# Interface mutations in a minibinder against a DNA ligase BRCT domain

The target is the BRCT domain of DNA ligase from Acidithiobacillus ferrooxidans.

Target sequence: QKGGRFQGMTLVLTGALDNMTREEAKTAIENAGGKVSGSVSAKTSYVVVGKDPGSKAEKAAKLGVKQLTEAQFLAMFSEKE

Starting minibinder sequence: SMYEREYMRLLTIKMEETAAERKRNGLPVRDHKLDNAVDGIQDKFAPLLSEDAGNRIYDLVVKRVLRKANQ

Predicted starting complex, target first:
């Protein structure tokens, strides 16, 4: 599919991921057409929340931005269409 | 812009401090703790910068700090 799974989407990463580094997650998001932002805004599509997250998880909750566990994030890459 | 330069300066100071502390303690320099350390600075500058500018500066500072830590 043109554009990839995260085409036009902005994701934020917070906390420690068990199955990949932050850099690996960023590369995966970018290869799927997305952008990784350092800060959460109302325009953020998802916040991927690992262990020991910083204040970004709280900010996502306040702004109504969807939060993904690492498992949910990884599942999105398995959806090939 | 002056906000971009100040953001870069503050991020650099805090990330270098955090990286040096983690290295002294035998901990990984690049992990979630480095990102968490600058949450407050990011929150302060989020309304003052475009998202694209903030992201470019963040990525630049991370790359520079990690390059310095690997010397």
């Amino acid at each position: 599919q043109k554009g990839g799974r995260f085409q036009g989407m902005t994701l934020v990463l917070t906390g420690a991921l068990d199955n990949m580094t932050r850099e690996e997650a960023k590369t995966a998001i970018e290869n799927a057409g997305g952008k990784v932002s350092g800060s959460v805004s109302a325009k953020t599509s998802y916040v991927v929340v690992g262990k020991d997250p910083g204040s970004k998880a709280e900010k996502a909750a306040k702004l109504g931005v969807k939060q993904l566990t690492e498992a949910q994030f990884l599942a999105m890459f398995s959806e090939k269409e | 812009s002056m906000y971009e330069r100040e953001y870069m300066r503050l991020l650099t100071i805090k990330m270098e401090e955090t990286a040096a502390e983690r290295k002294r303690n035998g901990l990984p320099v690049r992990d979630h703790k480095l990102d968490n350390a600058v949450d407050g600075i990011q929150d302060k500058f989020a309304p003052l910068l475009s998202e694209d500018a903030g992201n470019r500066i963040y990525d630049l500072v991370v790359k520079r700090v990690l390059r310095k830590a690997n010397q």

Every structure and binding outcome described here is a computational prediction, not a measurement.

## Helices 2 and 3 along the target's strand and loops

The mutant E51F+N55Y is predicted to be strongly damaging relative to the starting design. Binder E51 and N55, in helix 3, originally hydrogen-bond to and lie against target S37, and N55 also bonds to the backbone of target G38. The mutant has no reliable binding mode. Aromatic rings may fit this polar patch poorly, though neither mutation can be blamed individually.

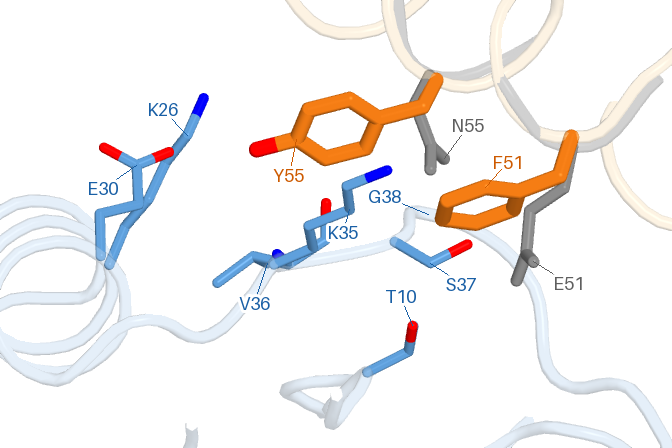
E51F+N55Y, overlaid on the earlier design's pose near target K35, S37 and G38, with old side chains gray, new ones orange and target residues blue. These views use one predicted model apiece and draw its polar contacts as dashes; only those that persist from model to model count as bonds in the text.

H32Y+E51I is predicted to be tolerated, and the starting design remains the best so far. In helix 2, Y32 keeps the histidine's contacts with target G15, A16 and D52 and adds a hydrogen bond to that aspartate. Binder I51 still touches target S37 but gives up the glutamate's hydrogen bond. Binder N55 leaves target S37 and bonds to the V36 backbone, so gains and losses may cancel.

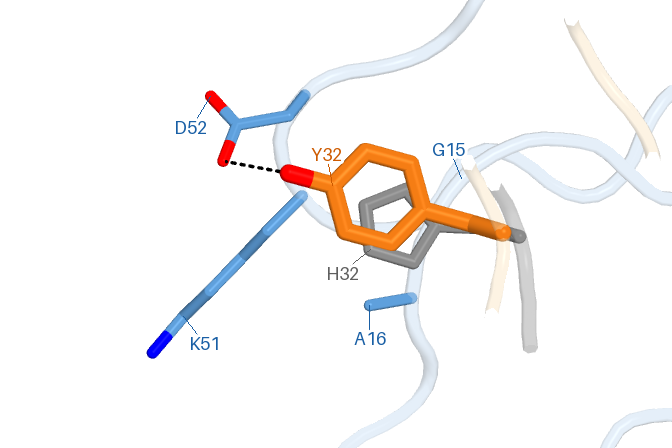
H32Y beside target G15, A16, K51 and D52.

Within helix 2, D35Q+D43L is predicted to be damaging. Binder D35 and D43 form salt bridges with target R22 and K59, respectively, and the mutant cannot be placed on the target with confidence. Removing negative charge opposite these basic residues is a plausible cause.

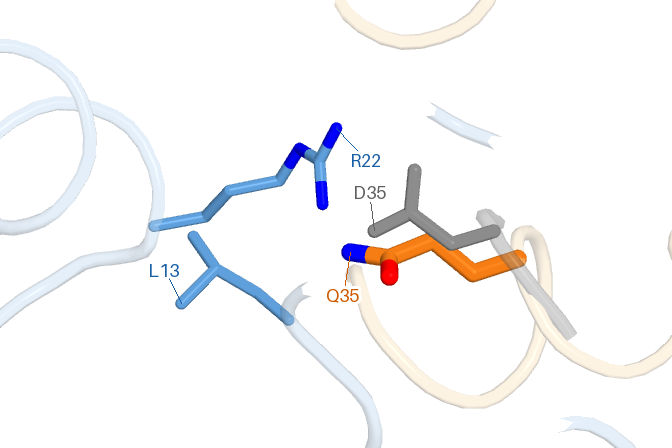
D35Q near target L13 and R22.

The pair N36H+D39W is predicted to be severely damaging. Before mutation, binder N36 hydrogen-bonds to the backbone of target D52 and G54, while binder D39 bonds to the backbone and side chain of target S55 and pairs with K56. No dependable complex emerges afterward, suggesting that one or both rings cannot reproduce the close fit of the short polar side chains.

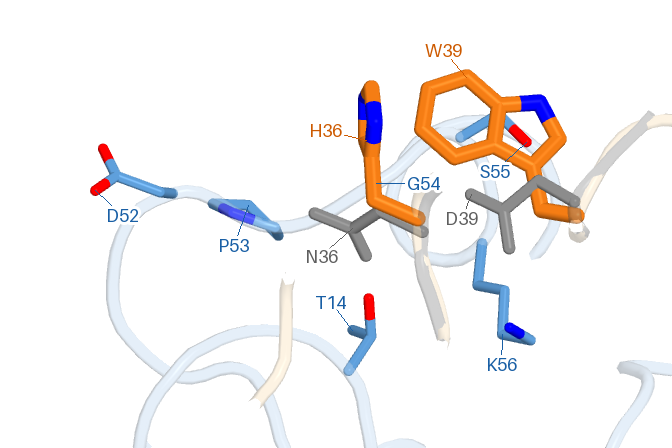
N36H+D39W, overlaid on the earlier design's pose beside target D52, G54, S55 and K56.

N36L+A46V is predicted to be damaging. Leucine cannot make the asparagine's hydrogen bonds to the target backbone, whereas binder A46 only grazes target K59 to begin with. Position 36 is thus the likelier cause, but the mutant's placement is too uncertain to confirm this.

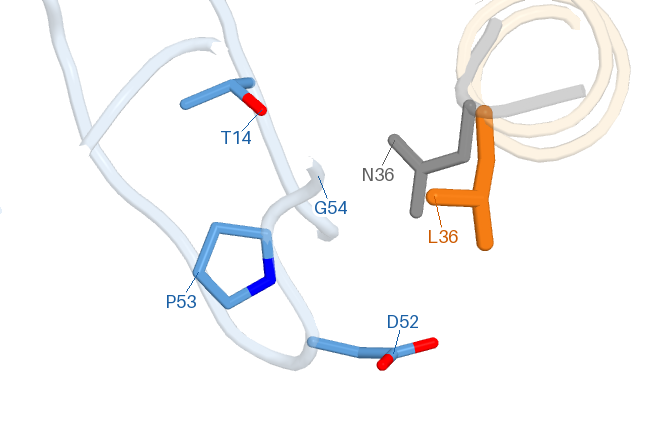
N36L near target T14, D52, P53 and G54.

## Helix 2 and its preceding loop, from target R22 to K59

R30S+D43E is predicted to be advantageous and becomes the best design so far. Binder R30, in the loop, forms a salt bridge with target E23 but sits near the like charge of target R22. S30 makes no persistent contact, and binder D31 now pairs with R22, while binder D35 gains a bridge to target K56. Binder E43 preserves the bridge to target K59. Relief of repulsion may explain the gain, although the mutations are not tested separately.

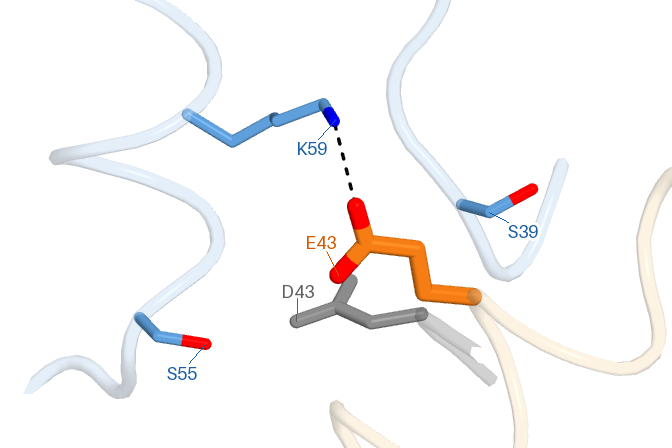
D43E with target S39, S55 and K59.

On this new background, H32Y+N36I is predicted to be tolerated and is not carried forward. Binder Y32 leaves target D52, spreads across target G15, A16, L17, T21 and R22, and hydrogen-bonds to the R22 backbone. Binder I36 rests against target G54 without the asparagine's backbone bonds. Several salt bridges disappear, but the tyrosine's contacts and new bonds from binder D31 to the target backbone may compensate.

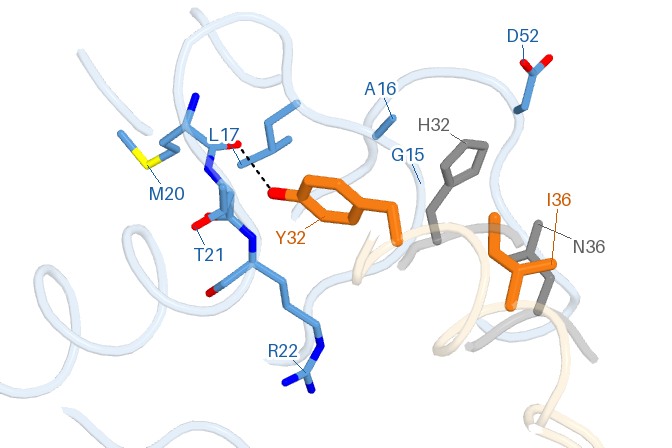
H32Y+N36I among target G15, A16, L17, T21, R22 and D52.

The single mutation D31G is predicted to be damaging. Binder D31, at the start of helix 2, lies against target R22 and forms a salt bridge with it, whereas glycine hardly reaches the arginine. The lost contact probably matters, and the flexibility of glycine may also loosen the helix.

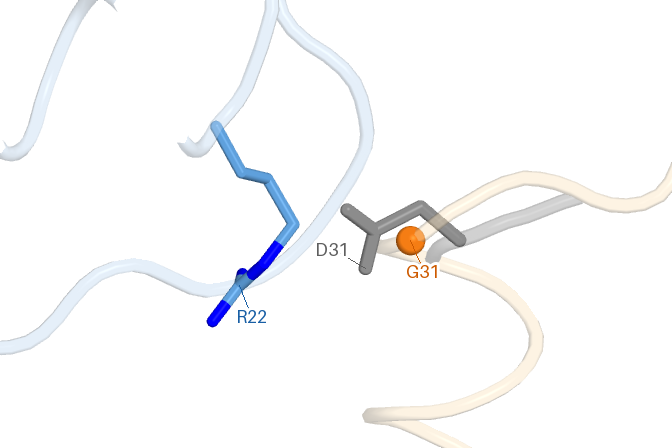
D31G opposite target R22.

D39Q+A46S is predicted to be strongly damaging. Binder Q39 retains the hydrogen bonds to target S55 but loses the salt bridge to target K56. Binder S46, like the alanine, only brushes target S39, and the bridge from binder D31 to target R22 disappears. The pattern suggests that position 39 needs charge as well as hydrogen bonding, though the serine may contribute to the loss.

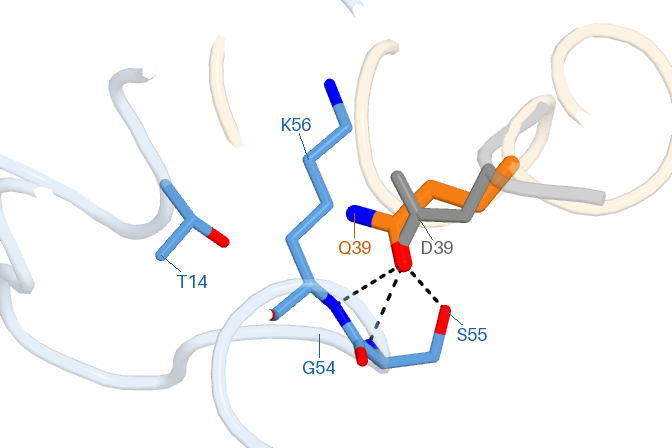
D39Q beside target T14, G54, S55 and K56.

By itself, H32R is predicted to be highly damaging. Arginine keeps the histidine's contacts with target G15, A16 and D52 and replaces the hydrogen bond to that aspartate with a salt bridge. Meanwhile, binder K33 loses its own bridge to target D52, and binder E51 its bond to target S37. These exchanges do not readily explain so large an effect; added positive charge near target R22 is one possibility.

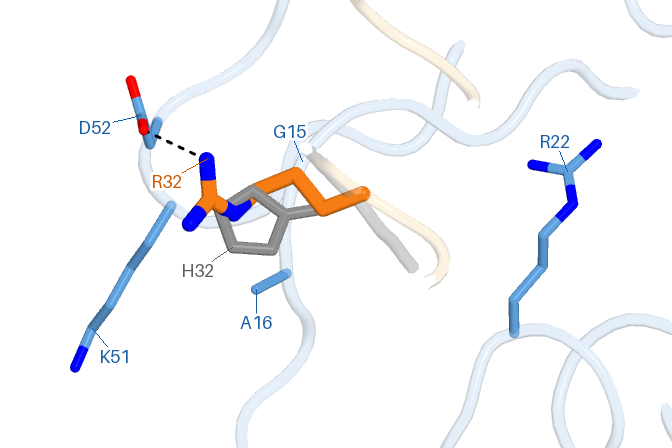
H32R with target G15, A16, R22, K51 and D52.

The combination N36E+Y58R is predicted to be severely damaging. Binder E36 still touches target G54 but no longer bonds to the loop backbone, and binder H32 loses contact with target D52. In helix 3, R58 presses a positive charge against target R22, which the tyrosine only skims. Repulsion could act at either site, since E36 also brings an acid near target D52.

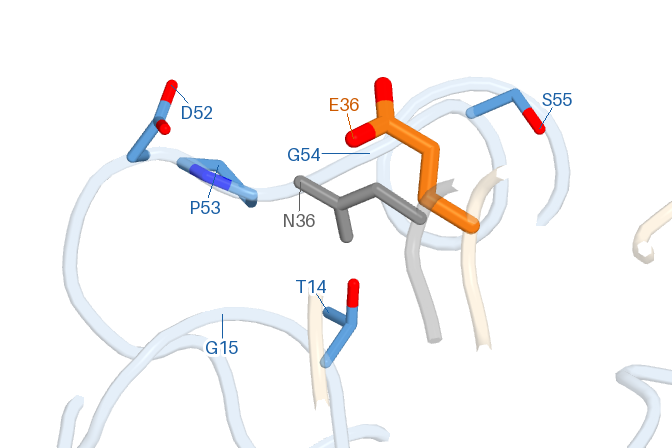
N36E near target T14, G15, D52, P53 and G54.

## The flanks of the site, at target R22, E23 and S37

D31E+E51P is predicted to be advantageous, and both mutations join the best design so far. Binder E31 lies against target R22, although this model lacks the aspartate's salt bridge. Binder P51 gives up the glutamate's contacts with target S37. The contacts do not explain the improvement. Glutamate generally favors helices more than aspartate does, and proline can suit a helix's first turn, so the benefit may lie within the binder.

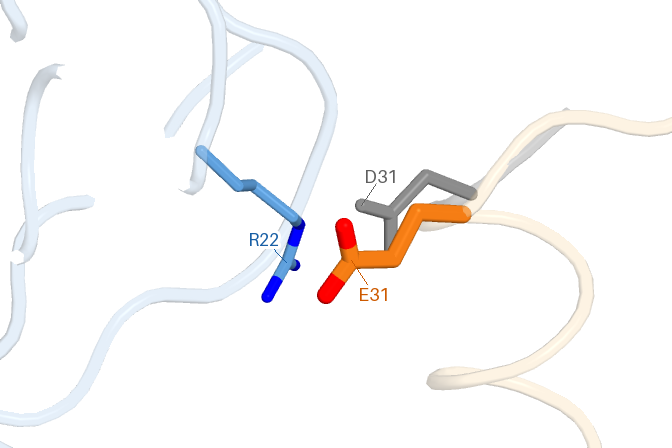
D31E beside target R22.

Added to that design, H32Y+K63R is predicted to be damaging. Binder Y32 stays against target G15 and A16 but loses the histidine's packing and hydrogen bond with target D52. In helix 3, R63 fails to keep the lysine's salt bridge to target E23. Either loss could matter. Unlike in the earlier tolerated mutants, the tyrosine here makes no hydrogen bond to the target.

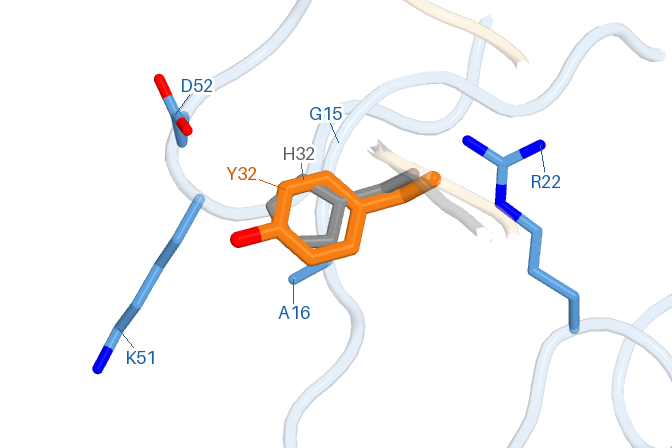
H32Y near target G15, A16, R22 and D52.

P51I is predicted to be advantageous, making this mutant the best design so far. Where proline has no lasting contact, binder I51 settles against target S37, and this packing by a branched nonpolar side chain probably supplies the gain. The salt bridge between binder K63 and target E23 disappears, which suggests that it is dispensable.

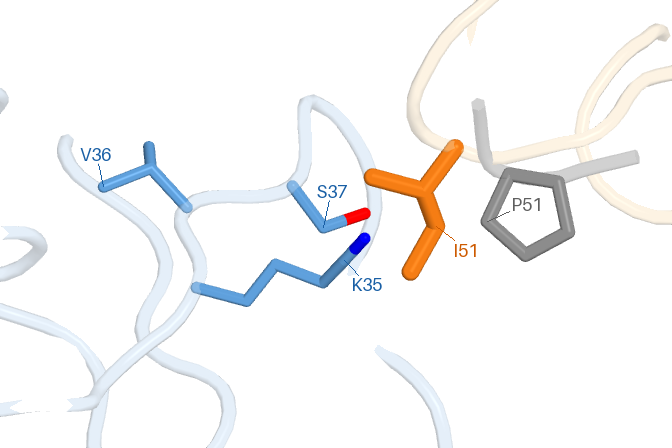
P51I alongside target K35, V36 and S37.

## The middle of helix 2, at target D52 to K56

D39P is predicted to be strongly damaging. Proline removes the carboxylate that hydrogen-bonds to target S55 and pairs with target K56, and the mutant finds no well-defined position on the target. A proline in the middle of helix 2 is also likely to distort the binder's backbone.

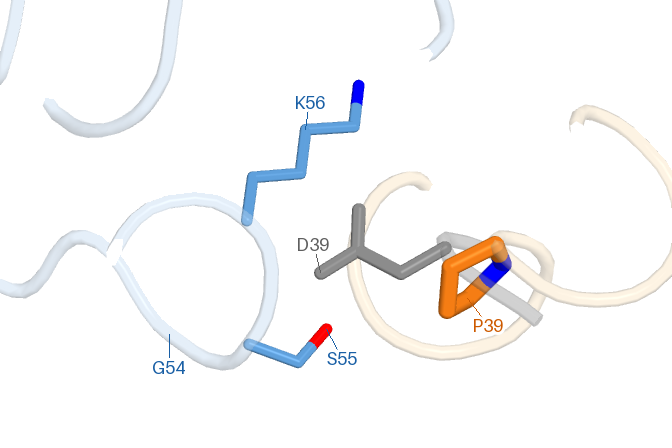
D39P facing target G54, S55 and K56.

The double mutant D39P+A46M is predicted to be severely damaging as well. Binder P39 touches target K56 but makes none of the aspartate's polar interactions. Binder M46 now packs against target S39, while binder I51 loses contact with target S37. Since D39P alone causes a large loss, it probably dominates here, and the methionine does not rescue it.

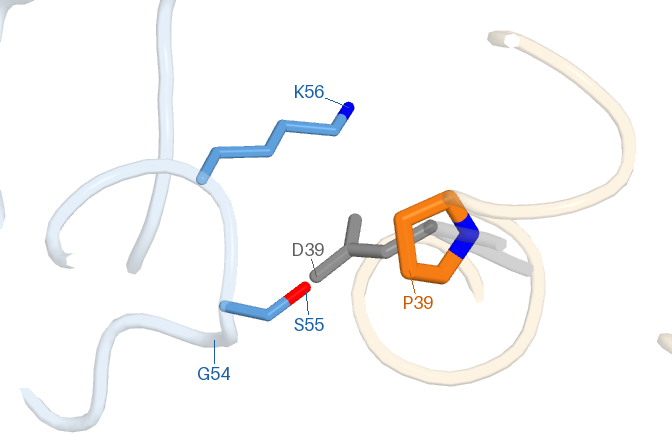
D39P in the double mutant, with target G54, S55 and K56.

H32W+N36Y is predicted to be highly damaging. Binder H32 normally sits against target G15, A16 and D52, with binder N36 bonded to the adjacent loop backbone. With both enlarged, no trustworthy arrangement of the complex is obtained. Crowding and lost hydrogen bonds are reasonable explanations, but the share of each mutation is unknown.

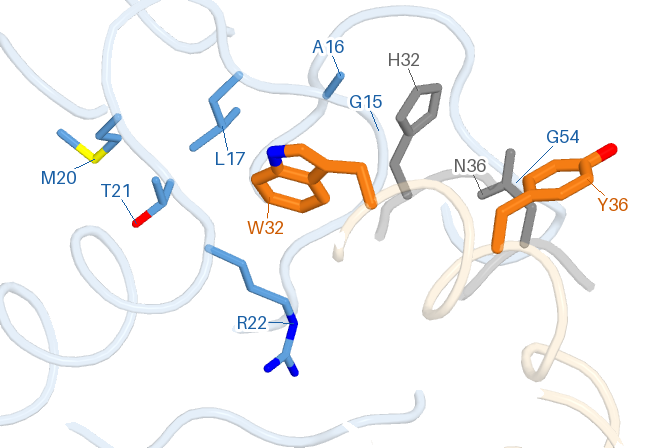
H32W+N36Y among target G15, A16, L17, R22 and G54.

## The complete interface

The best design overall carries R30S+D31E+D43E+E51I, a combination predicted to be strongly advantageous relative to the start.

Final sequence: SMYEREYMRLLTIKMEETAAERKRNGLPVSEHKLDNAVDGIQEKFAPLLSIDAGNRIYDLVVKRVLRKANQ

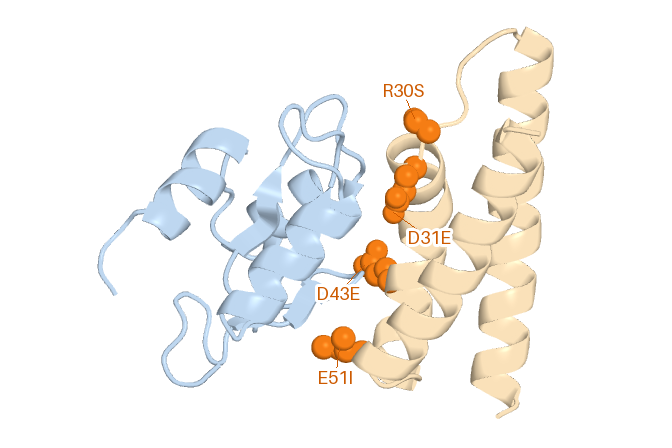
The final complex, with the target pale blue, the binder pale orange and the side chains of R30S+D31E+D43E+E51I as orange spheres.

The predictions favor an acidic binder face matched to the target's basic residues. In the final model, binder E31 and D35 form salt bridges with target R22, binder D35 and D39 with target K56, and binder E43 with target K59. From helix 3, binder D52 and D59 pair with target K35 and K26, respectively. Binder K33 supplies the complementary positive charge for target D52.

At the center, the models prefer compact polar side chains. Aspartate at binder position 39 has the clearest support, as it engages both S55 and K56 of the target and every mutant replacing it fares much worse. Asparagine at 36 bonds to the target's loop backbone, with isoleucine tolerated there only as tested alongside H32Y. Histidine at 32 combines packing with a hydrogen bond, and tyrosine is acceptable in some combinations. Binder Q42 and N55 add hydrogen bonds to target K56 and the V36 backbone.

At the edges, the favored binder has a small neutral residue at 30, an acid that reaches target R22 at 31, and isoleucine against target S37 at 51. The predictions argue against positive charge near target R22, glycine at binder position 31, proline at 39, joint removal of the acids at 35 and 43, and paired bulky rings at 32 and 36, 36 and 39, or 51 and 55.